Mutating an antibody against the bacterial UPF0235 protein AUK25_12580

A glutamate on a helix of the bacterial UPF0235 protein AUK25_12580 meets both chains of the antibody Fv studied here, accepting hydrogen bonds from the heavy chain and forming a salt bridge with the light chain. All structures and effects below are computed predictions for the interface, not measurements.

The target sequence is: MKRLKPSEGTVISVRVVPRSSLEEITRDAEGVWKAKLTAPALEGRANEALISMLSKRLGIRKSAVQIISGEKARLKRVKIAGLDGGRIEELLTSDRQARKKG

The starting antibody is: VH: EVKLVESGGGLVAPGGSLKLSCAASGFTFKLFSLSWVRQTPEKRLEWVAYISAFGTYKYYPDTVKGRFTISRDNAKNTLYLQMSSLKSEDTAIYYCIRNSVTERYWGQGTTLTVSS VL: DVLMTQTPLSLPVSLGDQASISCRSSQTVYNFGRHTFLEWYLQKPGQSPKLLIYRASDRASGVPDRFSGSGSGTDFTLKISRVEAEDLGVYYCFQRWFGVRTFGGGTKLEIK

The two are predicted to dock like this:
Amino acid sequence: MKRLKPSEGTVISVRVVPRSSLEEITRDAEGVWKAKLTAPALEGRANEALISMLSKRLGIRKSAVQIISGEKARLKRVKIAGLDGGRIEELLTSDRQARKKG
Amino acid sequence: EVKLVESGGGLVAPGGSLKLSCAASGFTFKLFSLSWVRQTPEKRLEWVAYISAFGTYKYYPDTVKGRFTISRDNAKNTLYLQMSSLKSEDTAIYYCIRNSVTERYWGQGTTLTVSS
Amino acid sequence: DVLMTQTPLSLPVSLGDQASISCRSSQTVYNFGRHTFLEWYLQKPGQSPKLLIYRASDRASGVPDRFSGSGSGTDFTLKISRVEAEDLGVYYCFQRWFGVRTFGGGTKLEIK
Repeated sequence: MKRLKPSEGTVISVRVVPRSSLEEITRDAEGVWKAKLTAPALEGRANEALISMLSKRLGIRKSAVQIISGEKARLKRVKIAGLDGGRIEELLTSDRQARKKG
Repeated sequence: EVKLVESGGGLVAPGGSLKLSCAASGFTFKLFSLSWVRQTPEKRLEWVAYISAFGTYKYYPDTVKGRFTISRDNAKNTLYLQMSSLKSEDTAIYYCIRNSVTERYWGQGTTLTVSS
Repeated sequence: DVLMTQTPLSLPVSLGDQASISCRSSQTVYNFGRHTFLEWYLQKPGQSPKLLIYRASDRASGVPDRFSGSGSGTDFTLKISRVEAEDLGVYYCFQRWFGVRTFGGGTKLEIK
């Protein structure tokens, strides 16, 4: 049986909220990622901001992040090369896991 | 303090079934992915199941795929491993593990013996 | 499958010695972006395993700096600069490869 290769990637669903006061990514009650972006709602600008946010938070190159559907919609399907879904969840929630505030 | 307590181990005949539990406390359970890892009598460590924080992703090695099912109840802070079609090679200490990017917290284990 | 081979199987030392443990994988260990999915664990007698090193070379919290991990590709090394009694036990390497995870067979660090 052939083993999954890192290049096969993982697809996640992300709802984009442009023109936010800060950038963050959270998971909603239905289990969909919600990405708040400061970028305007202009075509291309929000998509570039989403790719940049995911690249930075996942520790991977921008070329490893590809919007595969929903380019002009709030709900997007995004392919992440090189990371399995469990690892993606760990990375996108890691600062909340480690955070303790005095 | 972080606490992981496994239970449900015991003696089972080949072909039998058993469900392990792992009760968690001292941390926000729903934020962490979890694993089951077993240690054989020969002291080999074998990963047997993974479940992501939200339960979306479950992974198994071929040796247990189709026989073992990992699940979690985030309301009860409990991880489960349902095992069926048990074989003598499944005899091991089973550990519950909380994963994060930089940490792995292991429970103390529960022992399964599969013997006729 | 990715096979992880550790050498030696047993490593007798005197306290204060430097120790070196090798882990070789049958395939290049996954390295993508800032991720190298290679870890080291120590299991002390009577205890469950504990993480020492993640990402091949990063020490886990509370791990003394006498432990260092190195290597890339298929060959990885754990070094202990001066062995103390609390370092005795079995060391395991571990790889995570896109949905698959494999431990090495273990190396027992023990007194001569």

That glutamate is E90. Numbering runs sequentially along each chain. Antibody residues are labelled heavy-chain or light-chain, and unlabelled residues belong to the target. Each mutant is built on, and compared with, the best design so far, and only improvements are carried forward.

We begin with light-chain H35->R. The histidine hydrogen-bonds to the L58 backbone and rests against L83 and L91. The predicted verdict is a loss. Arginine keeps the hydrogen bond but leaves L83, and heavy-chain S33 and Y50 lose their bonds to E90, suggesting that the longer side chain unsettles the wider interface.

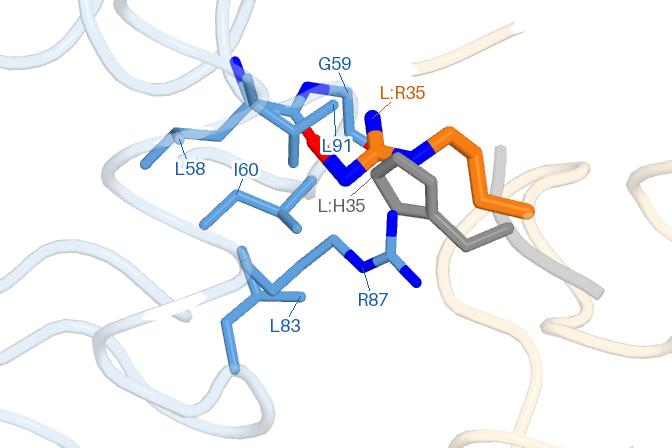
Light-chain H35->R near target L58, L83 and L91, with the old side chain gray, the new one orange and target residues blue. These views use one predicted model apiece and draw its polar contacts as dashes; the text goes by what most predictions agree on, which may be fewer bonds.

Heavy-chain Y59->L replaces a tyrosine that lies against D84 and hydrogen-bonds to the backbone of G85 and G86. For predicted binding, this is very harmful. Leucine only grazes D84, and the antibody shifts on the target. Glycines leave their backbone exposed, and leucine has no hydroxyl with which to engage it.

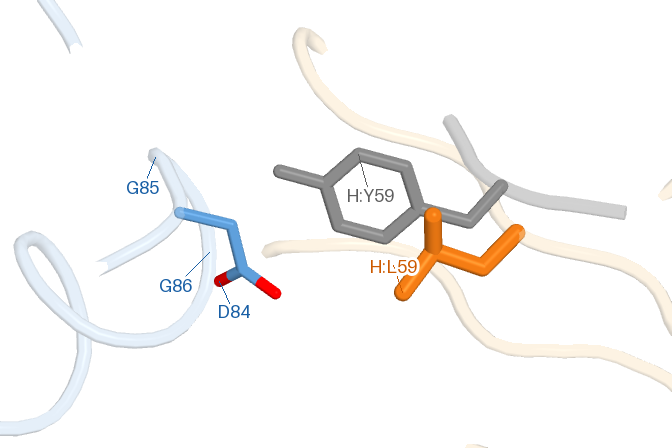
Heavy-chain Y59->L beside target D84, G85 and G86.

Light-chain G99->E alters a glycine whose backbone hydrogen-bonds to D84. Its computed effect is to strengthen binding, and it is kept. The glutamate finds no lasting partner in this model, but heavy-chain Y59 gains a hydrogen bond to D84 and light-chain W97 reaches L4, so the benefit may be indirect.

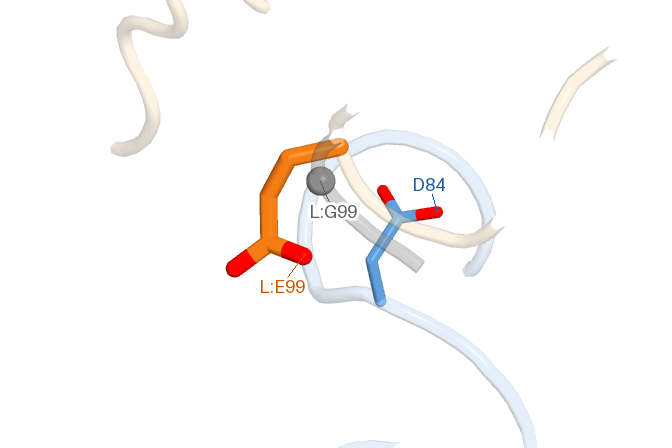
Light-chain G99->E near target D84.

Light-chain Q27->M changes a glutamine that just brushes R3. With it, the target is expected to find the antibody an essentially unchanged partner. Methionine makes no stable contact, but there was little to lose.

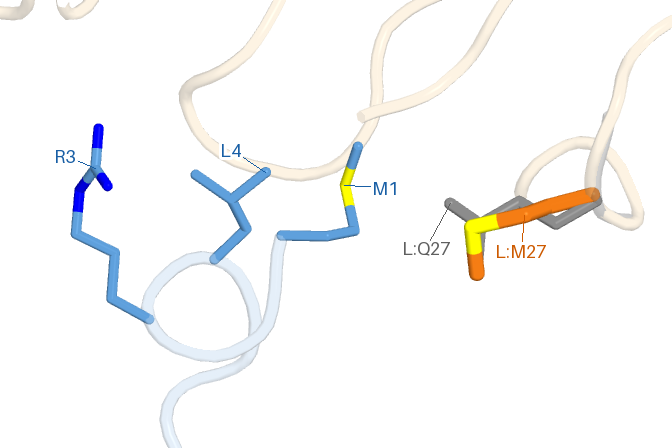
Light-chain Q27->M near target M1, R3 and L4.

Heavy-chain Y59->D returns to the tyrosine, now bonded to D84 as well as G85 and G86. Predicted affinity falls sharply. Aspartate holds none of these, and heavy-chain Y50, S52 and Y57 also lose contacts. It is probably too short, and its charge may repel D84.

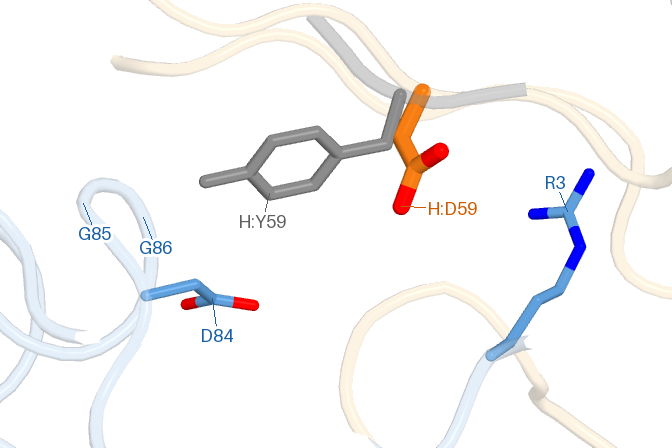
Heavy-chain Y59->D near target D84, G85 and G86.

The next mutant combines heavy-chain F54->W and Y57->V. The phenylalanine touches R27, E89 and T93, with a backbone hydrogen bond to E89, while the tyrosine covers G85, G86 and E89. Against the best design so far, the mutant is modelled to bind far more weakly. Tryptophan keeps R27 but moves toward A29 and G31, and valine scarcely reaches the glycines. Both positions lose E89, so either could be responsible.

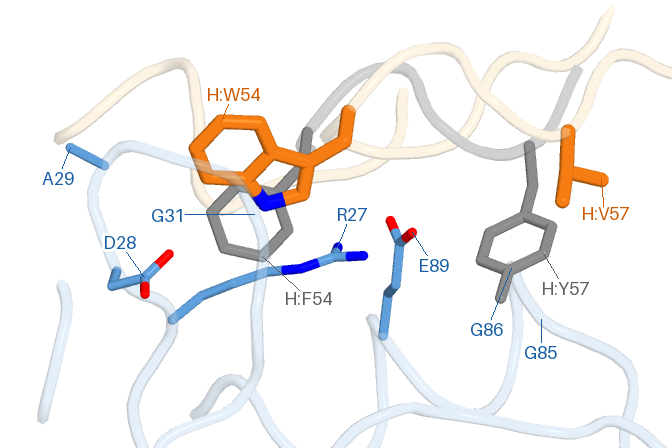
Heavy-chain F54->W and Y57->V near target R27, G85, G86 and E89.

Heavy-chain F32->S and light-chain F98->S remove two rings, the first against Q97 and the second against P6, G82, L83 and D84. The computed verdict is a loss. The serines make almost no contact, and the antibody repositions. Lost packing is a likely cause, though the two shares cannot be separated.

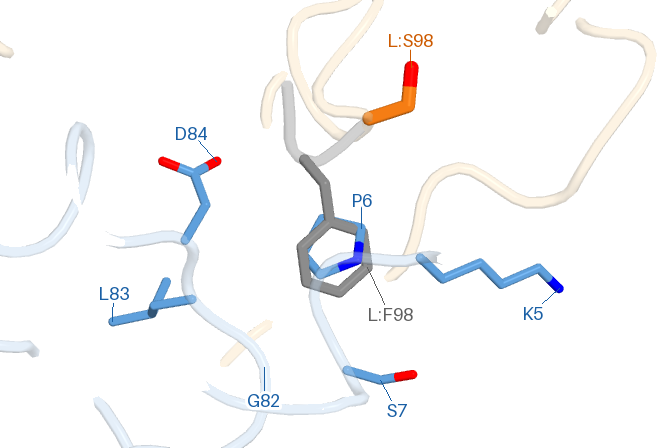
Light-chain F98->S near target P6, G82, L83 and D84.

Heavy-chain S33->K replaces a serine that sits against E90 and hydrogen-bonds to it. For binding, this is predicted to be severely harmful. No reliable bound structure emerges. Lysine complements the glutamate's charge, but probably cannot fit where serine does.

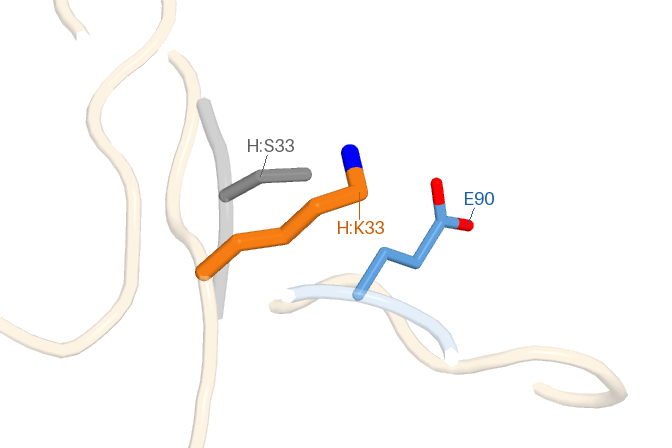
Heavy-chain S33->K beside target E90.

Heavy-chain S52->P changes a serine hydrogen-bonded to E89. Its expected effect is to weaken binding greatly. The antibody cannot be placed with confidence. Proline has no hydrogen-bond donor and may distort the loop that grips E89.

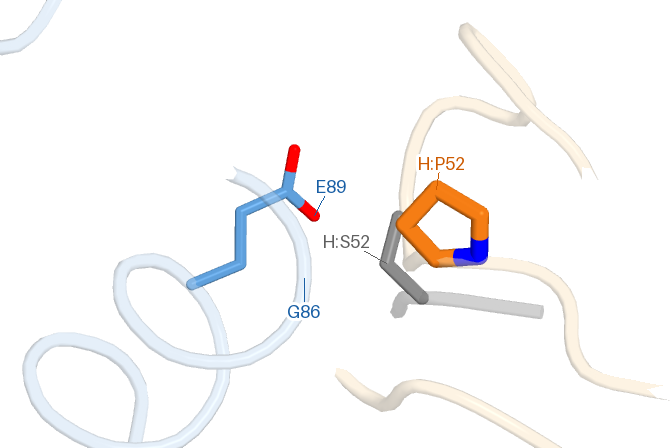
Heavy-chain S52->P near target G86 and E89.

Heavy-chain S100->N alters a residue at the fringe of Q97. The target is predicted to find this mutant much the same partner. Asparagine's contact is equally faint, which suggests that the exchange matters little here.

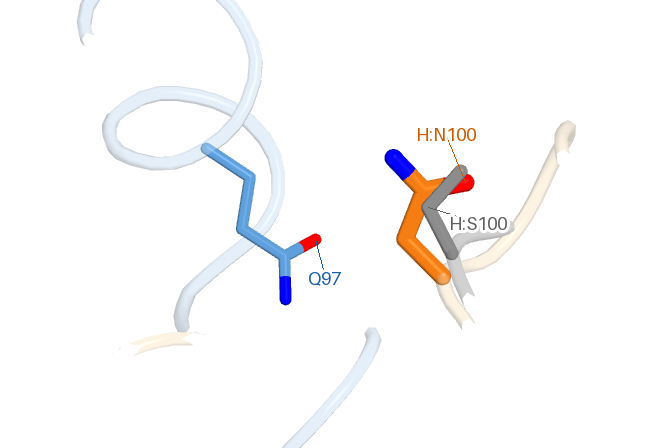
Heavy-chain S100->N near target Q97.

Heavy-chain Y57->E comes with light-chain G33->N. The tyrosine covers G85, G86 and E89, while the glycine skims G59 and I60. Computed affinity drops steeply, and the binding arrangement becomes uncertain. Trading a ring for an acid beside E89 is a plausible cause, although the light-chain mutation may contribute.

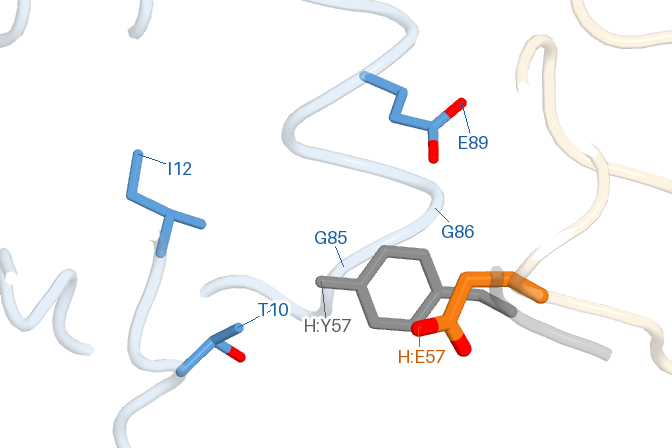
Heavy-chain Y57->E near target G85, G86 and E89.

Heavy-chain N99->I changes a residue in marginal contact with E90 and Q97. This mutant is predicted to bind more tightly and becomes the best design so far. Isoleucine is just as marginal, but light-chain Q27 and W97 gain hydrogen bonds to the backbone of L4 and K5, respectively. The local contacts do not explain the gain.

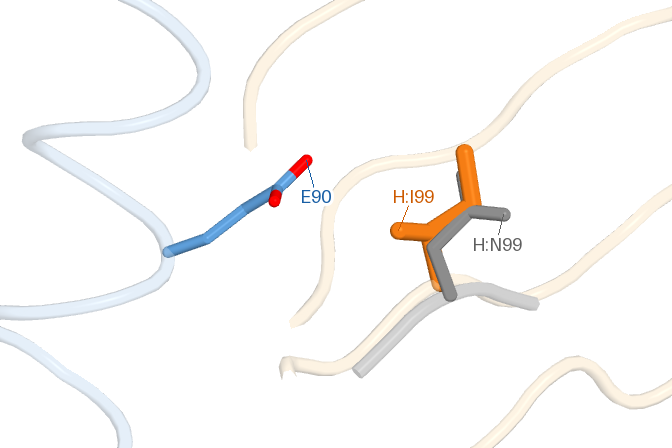
Heavy-chain N99->I near target E90.

Light-chain F32->R replaces a ring lying against I60, R61, A64, A81 and G82. The modelled verdict is a loss. Arginine makes only glancing contacts, probably because a positive charge suits neither this largely nonpolar patch nor nearby R61.

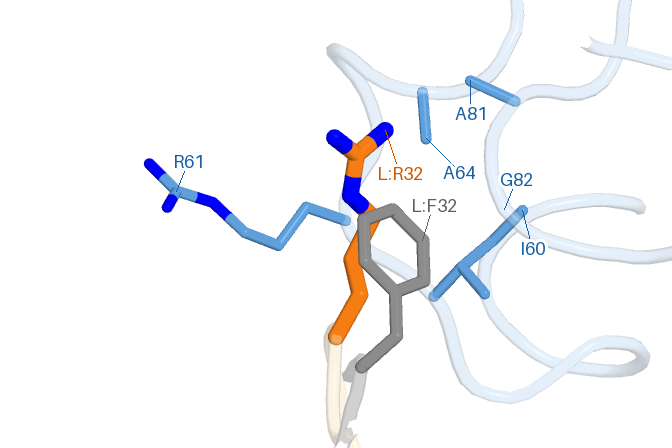
Light-chain F32->R near target I60, R61, A64, A81 and G82.

Heavy-chain I99->R and light-chain F32->H together alter the isoleucine near E90 and Q97 and that same ring. For predicted binding, the pair is harmful. Arginine forms no salt bridge with E90, histidine retains only I60 and G82, and the light-chain bonds to L4 and K5 disappear. Both mutations make a nonpolar residue polar, and either may be at fault.

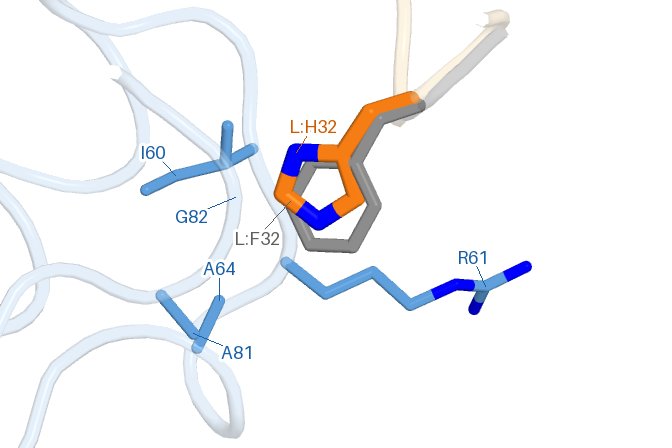
Light-chain F32->H near target I60, A81 and G82.

Heavy-chain Y59->S again replaces the tyrosine bonded to D84, G85 and G86. Its computed effect is to weaken binding markedly. Serine has a hydroxyl but makes no lasting contact. Taken with leucine and aspartate, this suggests that the site needs both the hydroxyl and the ring that positions it.

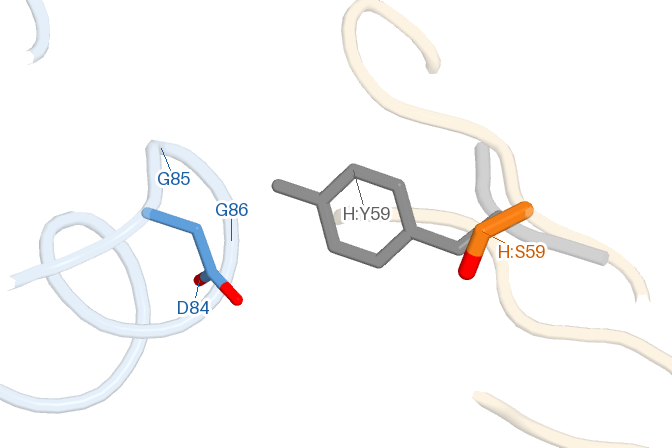
Heavy-chain Y59->S near target D84, G85 and G86.

Heavy-chain A53->I is paired with light-chain F32->I. The alanine offers E89 only a backbone hydrogen bond, while the phenylalanine covers the patch around I60 and G82. The target is expected to find this mutant a tighter partner, and both mutations are kept. Heavy-chain I53 preserves the bond and adds packing against E89, E90 and T93, whereas light-chain I32 touches only G82. The added packing may outweigh what is lost, but neither mutation is tested alone.

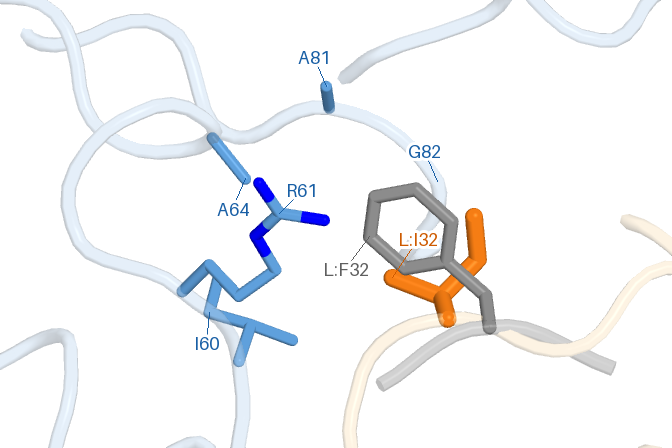
Light-chain F32->I near target I60, A81 and G82.

Heavy-chain G26->N and light-chain Y30->F change a glycine with no lasting target contact and a tyrosine lying along L4, K5 and P6. Predicted affinity stays about level. Asparagine also finds no partner, and phenylalanine keeps the same neighbours, so the hydroxyl appears dispensable.

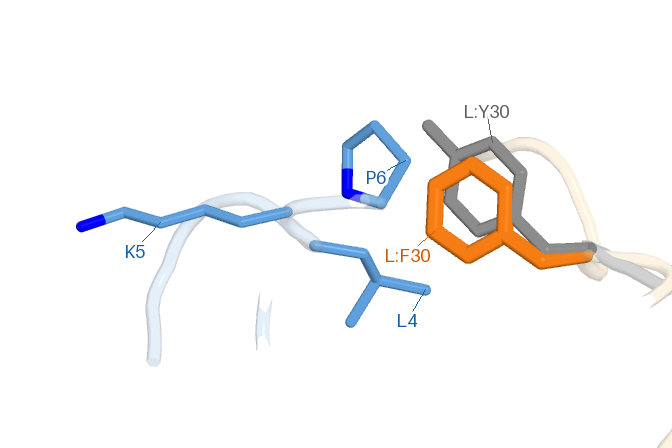
Light-chain Y30->F beside target L4, K5 and P6.

Light-chain V100->A trims a valine that touches K2 and L4. The mutant and the best design so far are modelled to bind about equally. Alanine only skims L4, and a salt bridge that light-chain E99 has by now formed with K2 is lost. These peripheral contacts seem to contribute little.

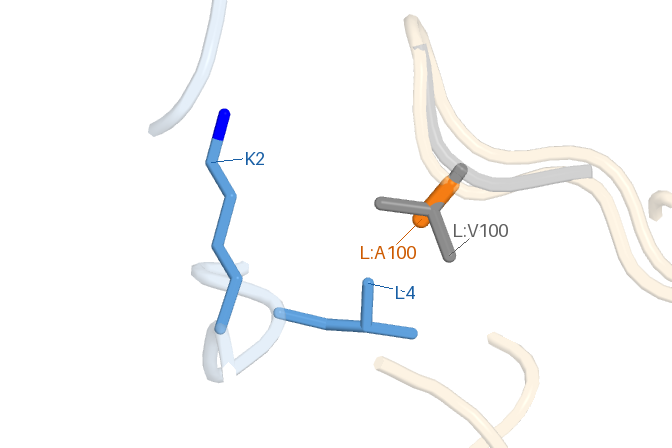
Light-chain V100->A near target K2 and L4.

The best design overall carries heavy-chain A53->I and N99->I with light-chain F32->I and G99->E. Its interface is modelled with confidence, and it is predicted to bind far better than the starting antibody.

Its sequence is: VH: EVKLVESGGGLVAPGGSLKLSCAASGFTFKLFSLSWVRQTPEKRLEWVAYISIFGTYKYYPDTVKGRFTISRDNAKNTLYLQMSSLKSEDTAIYYCIRISVTERYWGQGTTLTVSS VL: DVLMTQTPLSLPVSLGDQASISCRSSQTVYNIGRHTFLEWYLQKPGQSPKLLIYRASDRASGVPDRFSGSGSGTDFTLKISRVEAEDLGVYYCFQRWFEVRTFGGGTKLEIK

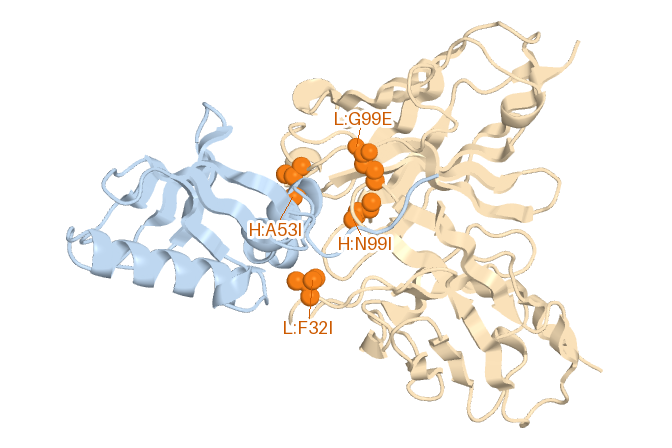
The final complex, with the target pale blue, the antibody pale orange and the side chains that differ from the start as orange spheres.

The predictions favor a binder centred on the target's stretch from D84 to E90. They favor small hydrogen-bond donors at heavy-chain S33 and S52 for E90 and E89, and tyrosine at heavy-chain Y59 for the backbone of G85 and G86. Heavy-chain Y50 also bonds to G86 and E90, though it is never varied. On the weaker evidence of paired mutations, the rings of heavy-chain F54 and Y57 and light-chain F98 are worth keeping, and isoleucine suits heavy-chain position 53.

Around this core, the models prefer isoleucine at heavy-chain position 99, glutamate at light-chain position 99, histidine over arginine at light-chain position 35 and a nonpolar residue at light-chain position 32. Contacts near the target's N-terminus tolerate modest changes. The predictions disfavor shortening heavy-chain Y59, putting proline in place of the serine that holds E89, and adding long, positively charged side chains at close contacts, even opposite an acid.